Antibody mutations at the surface of a glyoxalase-family enzyme

An arginine stands on a helix of our target, its long, positively charged side chain near a leucine, a glycine and a methionine. The target is a catechol 2,3-dioxygenase-like lactoylglutathione lyase family enzyme from Actinomycetes.

Its sequence is: MFITGVRHLKIWVTDLGRSRAFYEKVFRLEHSISFADDDGVVRGMSFRIPGVAFELAIRENPELAKAMHDADPFALATTREGLEQWVEHLDRLDIWHPPIVRASRGWACGFRDPDGIQIRLYAYDEEVAGETGDHVVSGGAPKKWMGS

Our starting antibody Fv is: VH: QVQLQQSDAELVKPGASVKISCKASGYTSTNYEMHWVKQKPEQGLEWIGYIELGYGQKKYNEKFKGKATLTADKSSSTAYMQLNSLTSEDSAVYFCKMNSDGYWGQGTTLTVSS VL: DIVMTQSQKFMSTSLGNRVSVTCKASQNIKGFLAWFQQKPGQSPKTLIYSADLRASGVPDRFTGSGSGTDFTLTINNVQSEDLAEYFCQQSLIYPFTFGGGTKLEIK

The two are predicted to dock like this:
């Protein structure tokens, strides 16, 4: 038995409109499909990120969104140069983020969505892995690293 | 580059049926919505409904239930809209559109002549 | 159904001017608003989605703004090729209704 990849990442949100606006500005998404309730009100959407093999889905559920506050459920892959570009991008959007930090296998940064779920960005540094990272944050988001 | 190619214009008699096609090319996903929109001369645009090419889920504007039937062929990336029991009120240009914020087809002109 | 109202059916302007096309929803649509441009004899083209995001290839002189029920498409430095009809559409609540359109003429 084998897995062939990630089909989608699902994020619970308290307000679909607010979170759609956030994710579309941050990732420049392409809409895939929408999900509506019995009254015909759109309560979920999924999107493609150009060049990424899985879809990002947001679904309105205030209770689950609140339960996921501060969770650090996944890390998105990028390059070390990509991390610098991401920092500049987040600054232009006025989205708070910590500095880029050394991690056990490279470099990491992150930011929060409107409901406080952490979105980690991770760039592997394969040429120097093994000599650094004594101060690397692992096992969960430290409060100082993700926004005080 | 995404392109939506619709079938050619149709001239038909009242009471007939027509099936308009919309083929997507240049799109790498098989999971998207194909929407259909009606435009009459000198009038606005009306949303007819959509079909998901992934799961085949459909949604119709109540105004078009019984008039329009949406189908799709995932293997060819082609969506279809059949219009039944045609009258002069069905004479219009019909567009397909990919997703709510996506690309538009070139349009298919339907003329119902009596 | 959500009624989308474009109160001006026609607008006239001169090259280089700034114009604003308005669209009002009958209830809060939470930014689920798109703007389309239809030039004479052509199919519509998506300009703006999610109220204020420009579609790929759309010039910077087109901007969308607004939230809730009141939305605006602003065209800065109007060009001759902007002669078109402009439509808004909401995509929050089925059926996804369009505004009645606004025709822009260039003097």
């Amino acid at each position: 038995m084998f897995i062939t990849g990630v089909r989608h990442l699902k994020i619970w949100v308290t307000d679909l409109g607010r979170s759609r606006a956030f994710y579309e500005k941050v990732f420049r998404l392409e809409h895939s499909i929408s999900f509506a309730d019995d009254d015909g009100v759109v309560r979920g959407m999924s999107f493609r990120i150009p060049g990424v093999a899985f879809e990002l889905a947001i679904r309105e559920n205030p209770e689950l969104a609140k339960a996921m506050h501060d969770a650090d459920p996944f890390a998105l892959a990028t390059t070390r140069e990509g991390l610098e570009q991401w920092v500049e991008h987040l600054d232009r959007l006025d989205i708070w983020h910590p500095p880029i930090v050394r991690a056990s296998r490279g470099w990491a940064c992150g930011f929060r969505d409107p409901d406080g779920i952490q979105i980690r960005l991770y760039a592997y540094d394969e040429e120097v892995a093994g000599e650094t990272g004594d101060h690397v944050v692992s096992g969960g988001a430290p409060k100082k690293w993700m926004g005080s | 580059q995404v392109q939506l190619q619709q079938s050619d214009a149709e001239l038909v008699k009242p009471g007939a049926s027509v099936k308009i096609s919309c083929k997507a090319s240049g799109y790498t996903s098989t999971n998207y919505e194909m929407h259909w929109v009606k435009q009459k001369p000198e009038q606005g645009l009306e949303w007819i409904g959509y079909i998901e090419l992934g799961y085949g889920q459909k949604k119709y504007n109540e105004k078009f239930k019984g008039k329009a039937t949406l189908t799709a062929d995932k293997s060819s990336s082609t969506a279809y809209m059949q219009l039944n029991s045609l009258t002069s009120e069905d004479s219009a240009v019909y567009f397909c559109k990919m997703n709510s914020d996506g690309y538009w087809g070139q349009g298919t002109t339907l003329t119902v002549s009596s | 159904d959500i009624v989308m109202t474009q109160s001006q059916k026609f607008m006239s302007t001169s090259l280089g001017n700034r114009v604003s096309v308005t669209c009002k929803a009958s209830q809060n649509i939470k930014g689920f608003l798109a703007w389309f441009q239809q030039k004479p004899g052509q199919s519509p083209k998506t300009l703006i989605y999610s109220a204020d995001l420009r579609a790929s290839g759309v010039p910077d002189r087109f901007t969308g703004s607004g939230s809730g029920t009141d939305f605006t498409l602003t065209i800065n430095n109007v060009q001759s090729e902007d002669l078109a009809e402009y439509f808004c559409q909401q995509s929050l609540i089925y059926p996804f209704t369009f505004g009645g359109g606004t025709k822009l003429e260039i003097k």

Every structure and every change in binding here is predicted by computer, not measured. Numbering runs sequentially along each chain. Antibody residues are marked heavy-chain or light-chain, and all others belong to the target.

That arginine is Arg20, and light-chain Phe32 lies against it and Leu16, Gly17 and Met45. The third light-chain loop hydrogen-bonds to the backbone of Gly40 and Val42, while the heavy chain meets Arg48 and the strand from His31 to Ser34. We compare each variant with the parent sequence, meaning the best design so far.

We begin with heavy-chain Glu52Gln/light-chain Tyr94Phe, and predicted affinity rises. The glutamine stays against Ile33, sheds a negative charge and adds a hydrogen bond to the Ser34 backbone. The phenylalanine needs no hydroxyl to keep its contacts with Ala36 and Gly40. We cannot divide the credit, and both mutations enter the parent sequence.

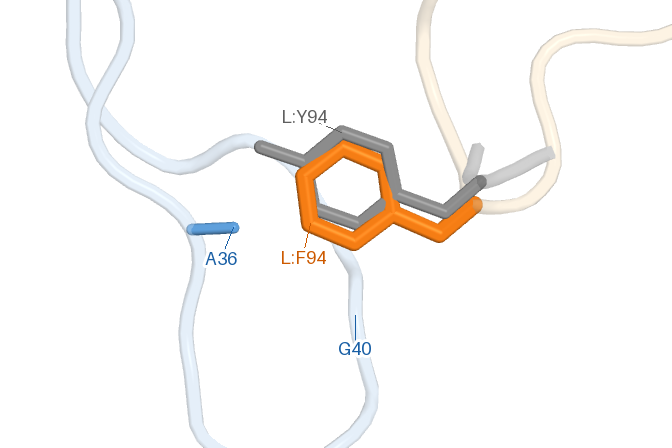
Light-chain Tyr94Phe beside Ala36 and Gly40, with the old side chain gray, the new one orange and target residues blue. Dashes in these pictures mark polar contacts in a single prediction; only those that persist from model to model count as bonds in the text.

Light-chain Phe32Glu/Ser91Pro is predicted to be very damaging. The glutamate bonds to the Gly17 backbone but gives up the ring's packing, plausibly a poor trade on a largely nonpolar patch. The proline only grazes Val42, though it might also strain its loop.

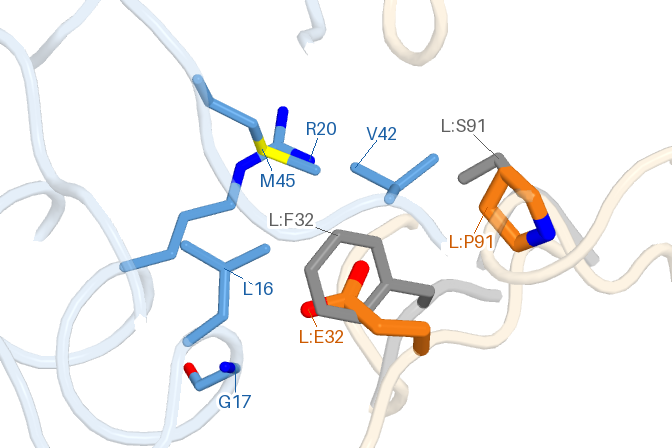
Light-chain Phe32Glu/Ser91Pro with Leu16, Gly17, Arg20, Val42 and Met45.

With light-chain Leu53Phe/Leu92Gln, predicted affinity falls. The new ring extends its contact beyond Glu24 to Ala21 and Lys25, and the glutamine preserves the backbone bond to Val42. However, light-chain Ser50 loses its hydrogen bond to Glu24, which may outweigh the added surface.

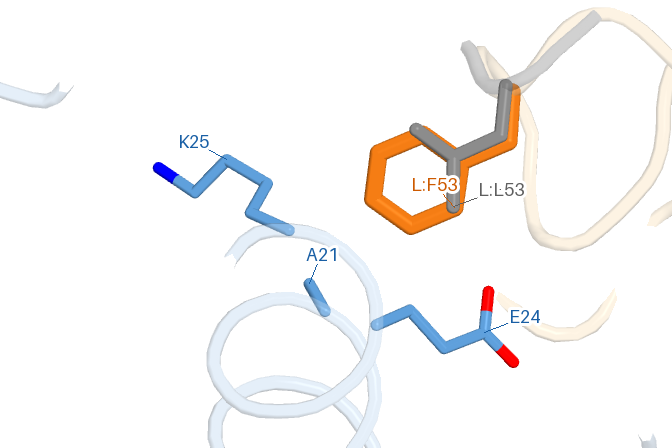
Light-chain Leu53Phe with Ala21, Glu24 and Lys25.

Heavy-chain Tyr27Ile is predicted to be helpful. The tyrosine both leans on Arg48 and hydrogen-bonds to it, whereas isoleucine hardly reaches it, so local contacts do not explain the gain. The benefit may be indirect, since heavy-chain Asn99 acquires a bond to the Ser32 backbone. We carry this mutation forward.

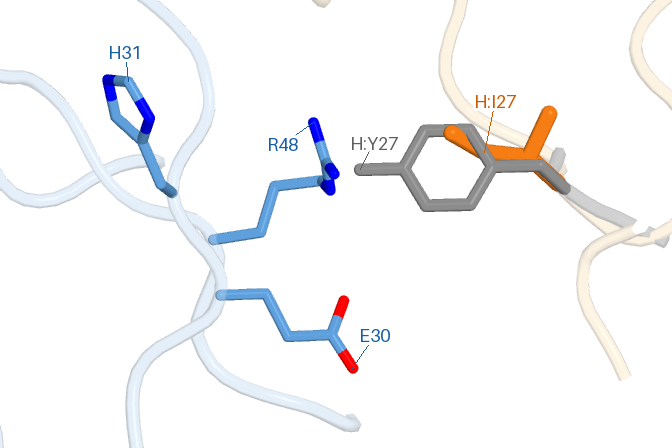
Heavy-chain Tyr27Ile with Glu30, His31 and Arg48.

Heavy-chain Tyr55Ile is predicted to be tolerated, with little change. A ring resting on Ile33 and Phe35 gives way to a side chain that just brushes Ile33, suggesting that this packing contributes little. The parent sequence keeps tyrosine.

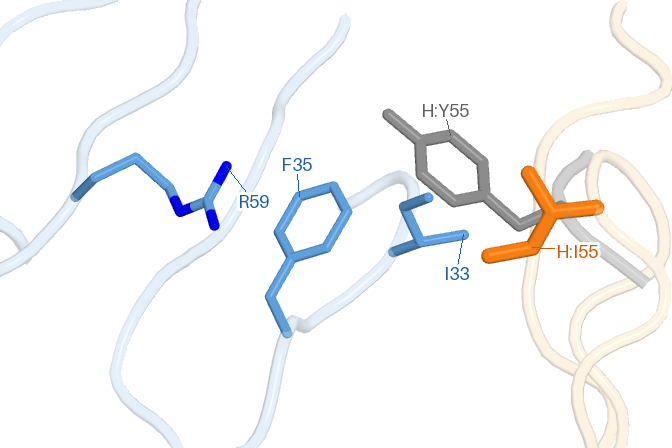
Heavy-chain Tyr55Ile with Ile33, Phe35 and Arg59.

For heavy-chain Asp101Glu/light-chain Phe32Trp, the predicted effect is strongly negative. The glutamate exchanges a bond to the His31 backbone for a salt bridge with Arg20, and tryptophan adds contact with Gly17 and Val42. Yet heavy-chain Asn99 loses its Ser32 bond, so these larger side chains may disturb the overall fit.

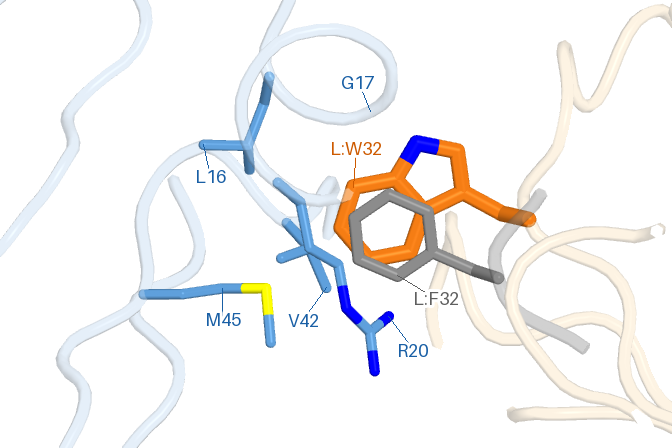
Light-chain Phe32Trp with Leu16, Gly17, Arg20, Val42 and Met45.

Now take light-chain Phe32Tyr alone: predicted affinity falls sharply. Tyrosine bonds to the Gly17 backbone but no longer rests on Arg20 or Met45, and the antibody loses hydrogen bonds to Ser32 and Glu24. One added hydroxyl is enough, presumably because accommodating it displaces the ring.

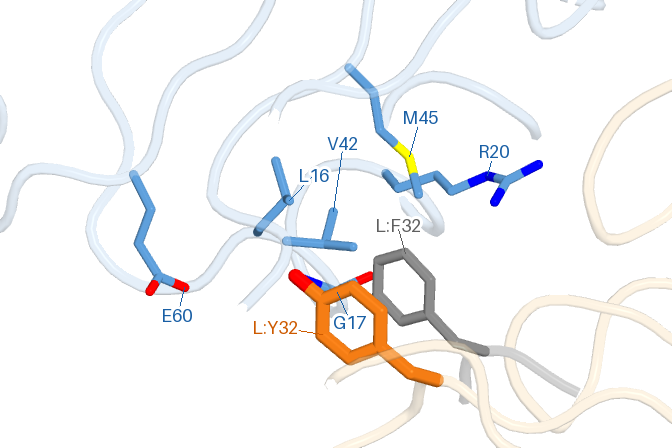
Light-chain Phe32Tyr with Leu16, Gly17, Arg20 and Met45.

The heavy-chain Asn99Gly/light-chain Phe32Leu variant is less likely to bind, by the model. Glycine lacks the amide that bonds to the backbone of His31 and Ser32, and leucine only skims Leu16, Arg20 and Met45. Both chains give up contact, so either mutation could be responsible.

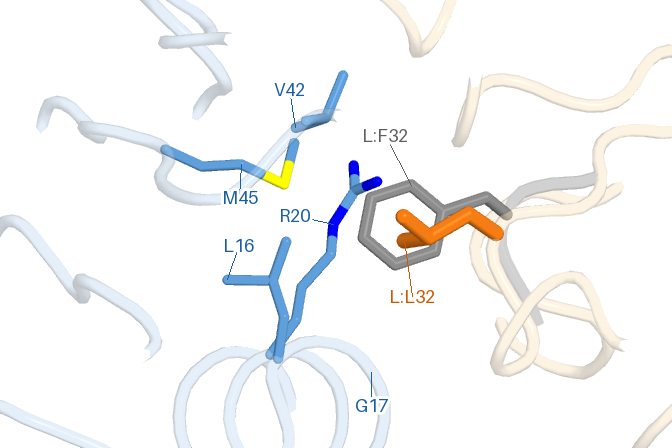
Light-chain Phe32Leu with Leu16, Arg20 and Met45.

Light-chain Phe32Trp/Phe94Met is predicted to be very harmful. Tryptophan again touches more of the target, but methionine lets go of Ala36, and light-chain Lys30 loses a salt bridge with Glu60. Two large setbacks now cast suspicion on tryptophan's bulk, although neither isolates it.

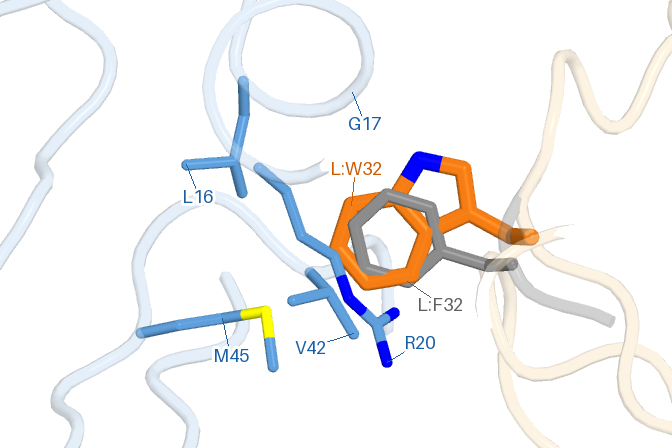
Light-chain Phe32Trp amid Leu16, Gly17, Arg20, Val42 and Met45.

With light-chain Phe32Tyr/Ser50Arg, the antibody is much less likely to bind, by the model. The parent residues cover the Arg20 patch and bond to Glu24, but the variant's placement is too uncertain to say what replaces those contacts. Tyrosine is already costly alone, so we learn little about the arginine.

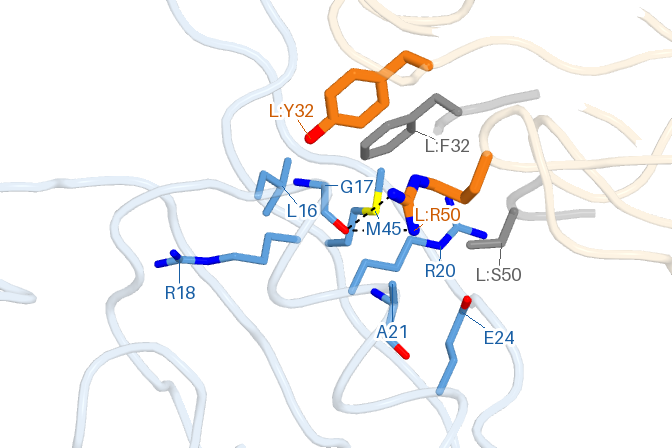
Light-chain Phe32Tyr/Ser50Arg with Leu16, Arg20, Glu24 and Met45.

Heavy-chain Tyr32His/light-chain Asp52Asn has a large negative predicted effect. The histidine, like the tyrosine, makes only glancing contact, while the neutral asparagine forfeits a salt bridge with Lys25. Heavy-chain bonds to the Ser32 and Ser34 backbone also disappear. Either the charge pair or the hold on the strand could matter.

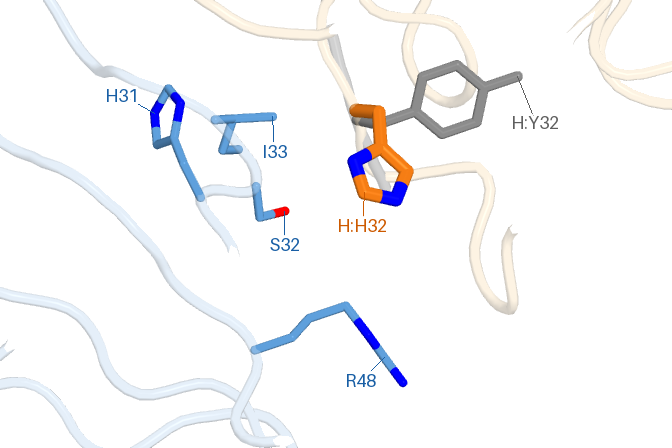
Heavy-chain Tyr32His with His31, Ser32, Ile33 and Arg48.

For heavy-chain Asp101Asn/light-chain Phe32Ile, predicted affinity falls. The asparagine drops the bond to the His31 backbone. Isoleucine sits against Leu16, Gly17 and Met45 but misses Arg20, perhaps because a branched side chain covers arginine less well than a flat ring does. Their separate costs are unknown.

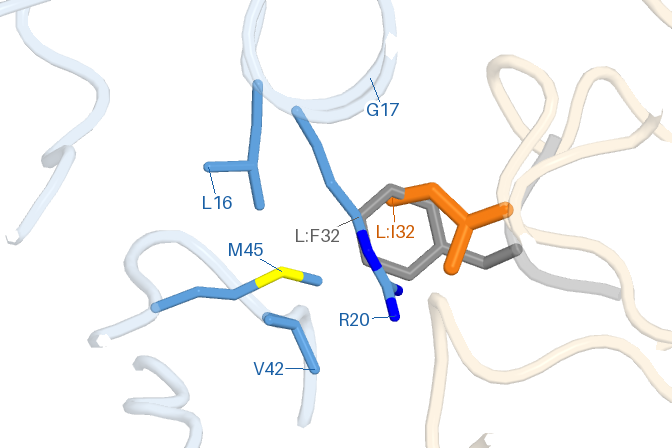
Light-chain Phe32Ile with Leu16, Gly17, Arg20 and Met45.

Heavy-chain Ser100Arg is predicted to be damaging. Serine's hydrogen bond to His31 becomes simple packing, and neighboring heavy-chain Asn99 loses its Ser32 bond. A small polar residue seems better suited to this close approach to the strand.

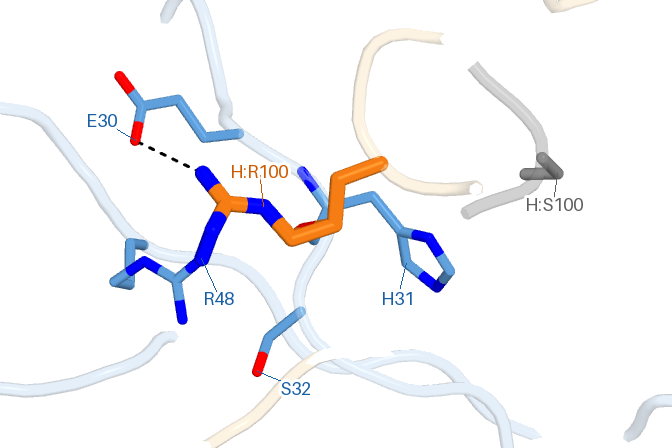
Heavy-chain Ser100Arg with Glu30, His31, Ser32 and Arg48, the old antibody superimposed on the new pose.

Heavy-chain Gln52Phe is predicted to be harmless, but no improvement. The ring lies along Ser32 and Ile33 and gives up the Ser34 bond, while heavy-chain Asn31 loses a bond to Ser32. Packing may compensate, so the glutamine's hydrogen bond appears replaceable. The parent sequence retains glutamine.

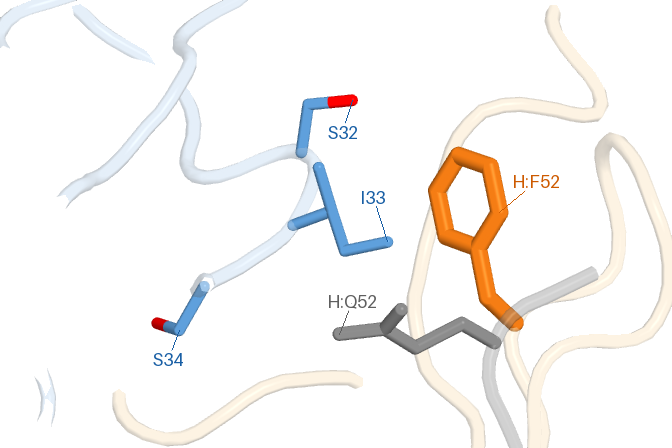
Heavy-chain Gln52Phe with Ser32, Ile33 and Ser34.

Light-chain Gly31Ile/Leu92Tyr is predicted to be advantageous. Where glycine makes no lasting contact, isoleucine covers Gly17, Arg20 and Ala21. Tyrosine keeps the backbone bond to Val42 and adds packing against Val41. Light-chain Ser50 also gains a bond to Arg20, and light-chain Lys30 escapes the like charge of Arg43. Filling unused nonpolar surface plausibly helps, and the mutations join the parent sequence as a pair.

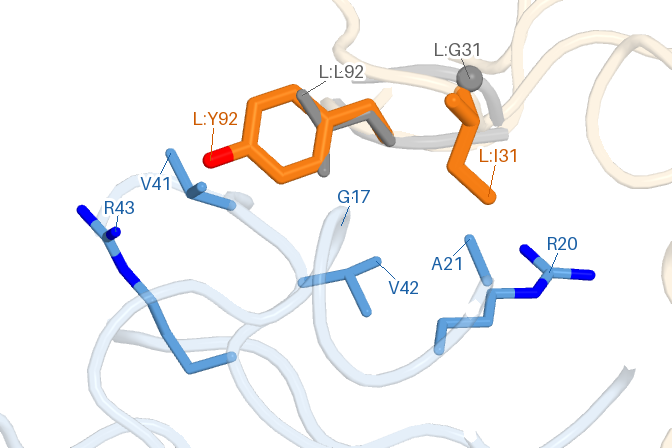
Light-chain Gly31Ile/Leu92Tyr with Gly17, Arg20, Ala21, Val41, Val42 and Arg43.

With light-chain Ser50Trp, predicted affinity falls steeply. Tryptophan presses against Arg20, His31, Met45 and Phe47, but sacrifices serine's hydrogen bonds to Arg20 and Glu24, and light-chain Ile31 comes off Arg20. Bulk appears a poor substitute for a small polar partner to these charged residues.

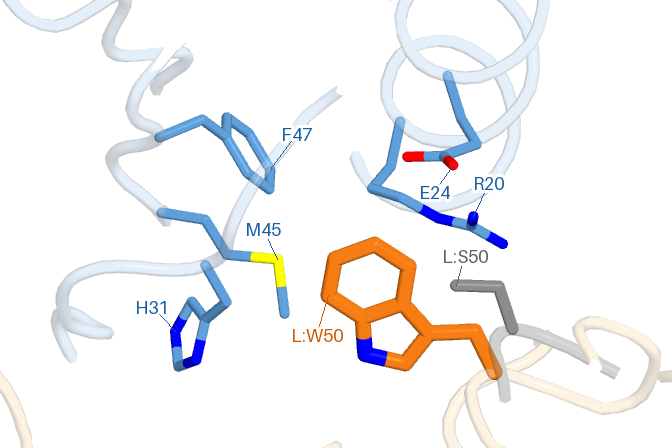
Light-chain Ser50Trp with Arg20, Glu24, His31, Met45 and Phe47.

The best design therefore combines heavy-chain Tyr27Ile/Glu52Gln with light-chain Gly31Ile/Leu92Tyr/Tyr94Phe. By the model, it is far more likely to bind than the starting antibody, and its interface is confidently predicted.

Its sequence is: VH: QVQLQQSDAELVKPGASVKISCKASGITSTNYEMHWVKQKPEQGLEWIGYIQLGYGQKKYNEKFKGKATLTADKSSSTAYMQLNSLTSEDSAVYFCKMNSDGYWGQGTTLTVSS VL: DIVMTQSQKFMSTSLGNRVSVTCKASQNIKIFLAWFQQKPGQSPKTLIYSADLRASGVPDRFTGSGSGTDFTLTINNVQSEDLAEYFCQQSYIFPFTFGGGTKLEIK

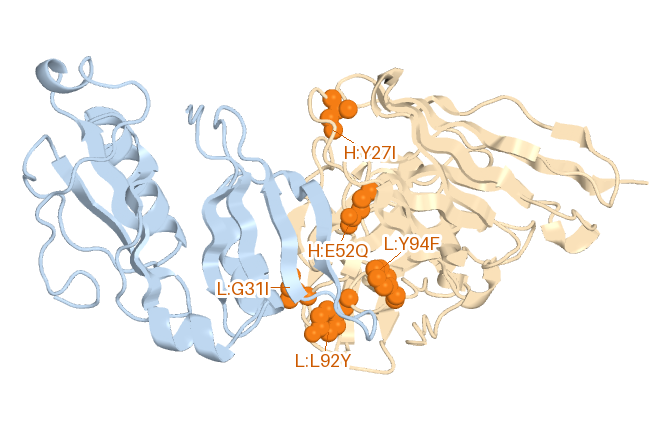
The whole final complex, with the target pale blue, the antibody pale orange and the mutated side chains as orange spheres.

So what does this target want? Over Leu16, Arg20 and Met45, the predictions favor light-chain Phe32. Every variant replacing it fares worse, although only tyrosine is tested alone. Nearby they favor small, polar light-chain Ser50 for Arg20 and Glu24, and the pairing of nonpolar light-chain Ile31 on the helix with aromatic light-chain Tyr92 against Val41. The backbone bonds to Gly40 and Val42 survive several side-chain changes.

Along the strand, the predictions favor compact hydrogen-bonding residues, namely heavy-chain Ser100 and probably heavy-chain Asn99. Keeping light-chain Asp52 acidic near Lys25 may also help. There is more freedom at heavy-chain positions 52 and 55, and heavy-chain position 27 does better with isoleucine than tyrosine. What the predictions discourage is extra bulk at light-chain positions 32 and 50 or heavy-chain position 100, even when the larger side chain touches more of the target.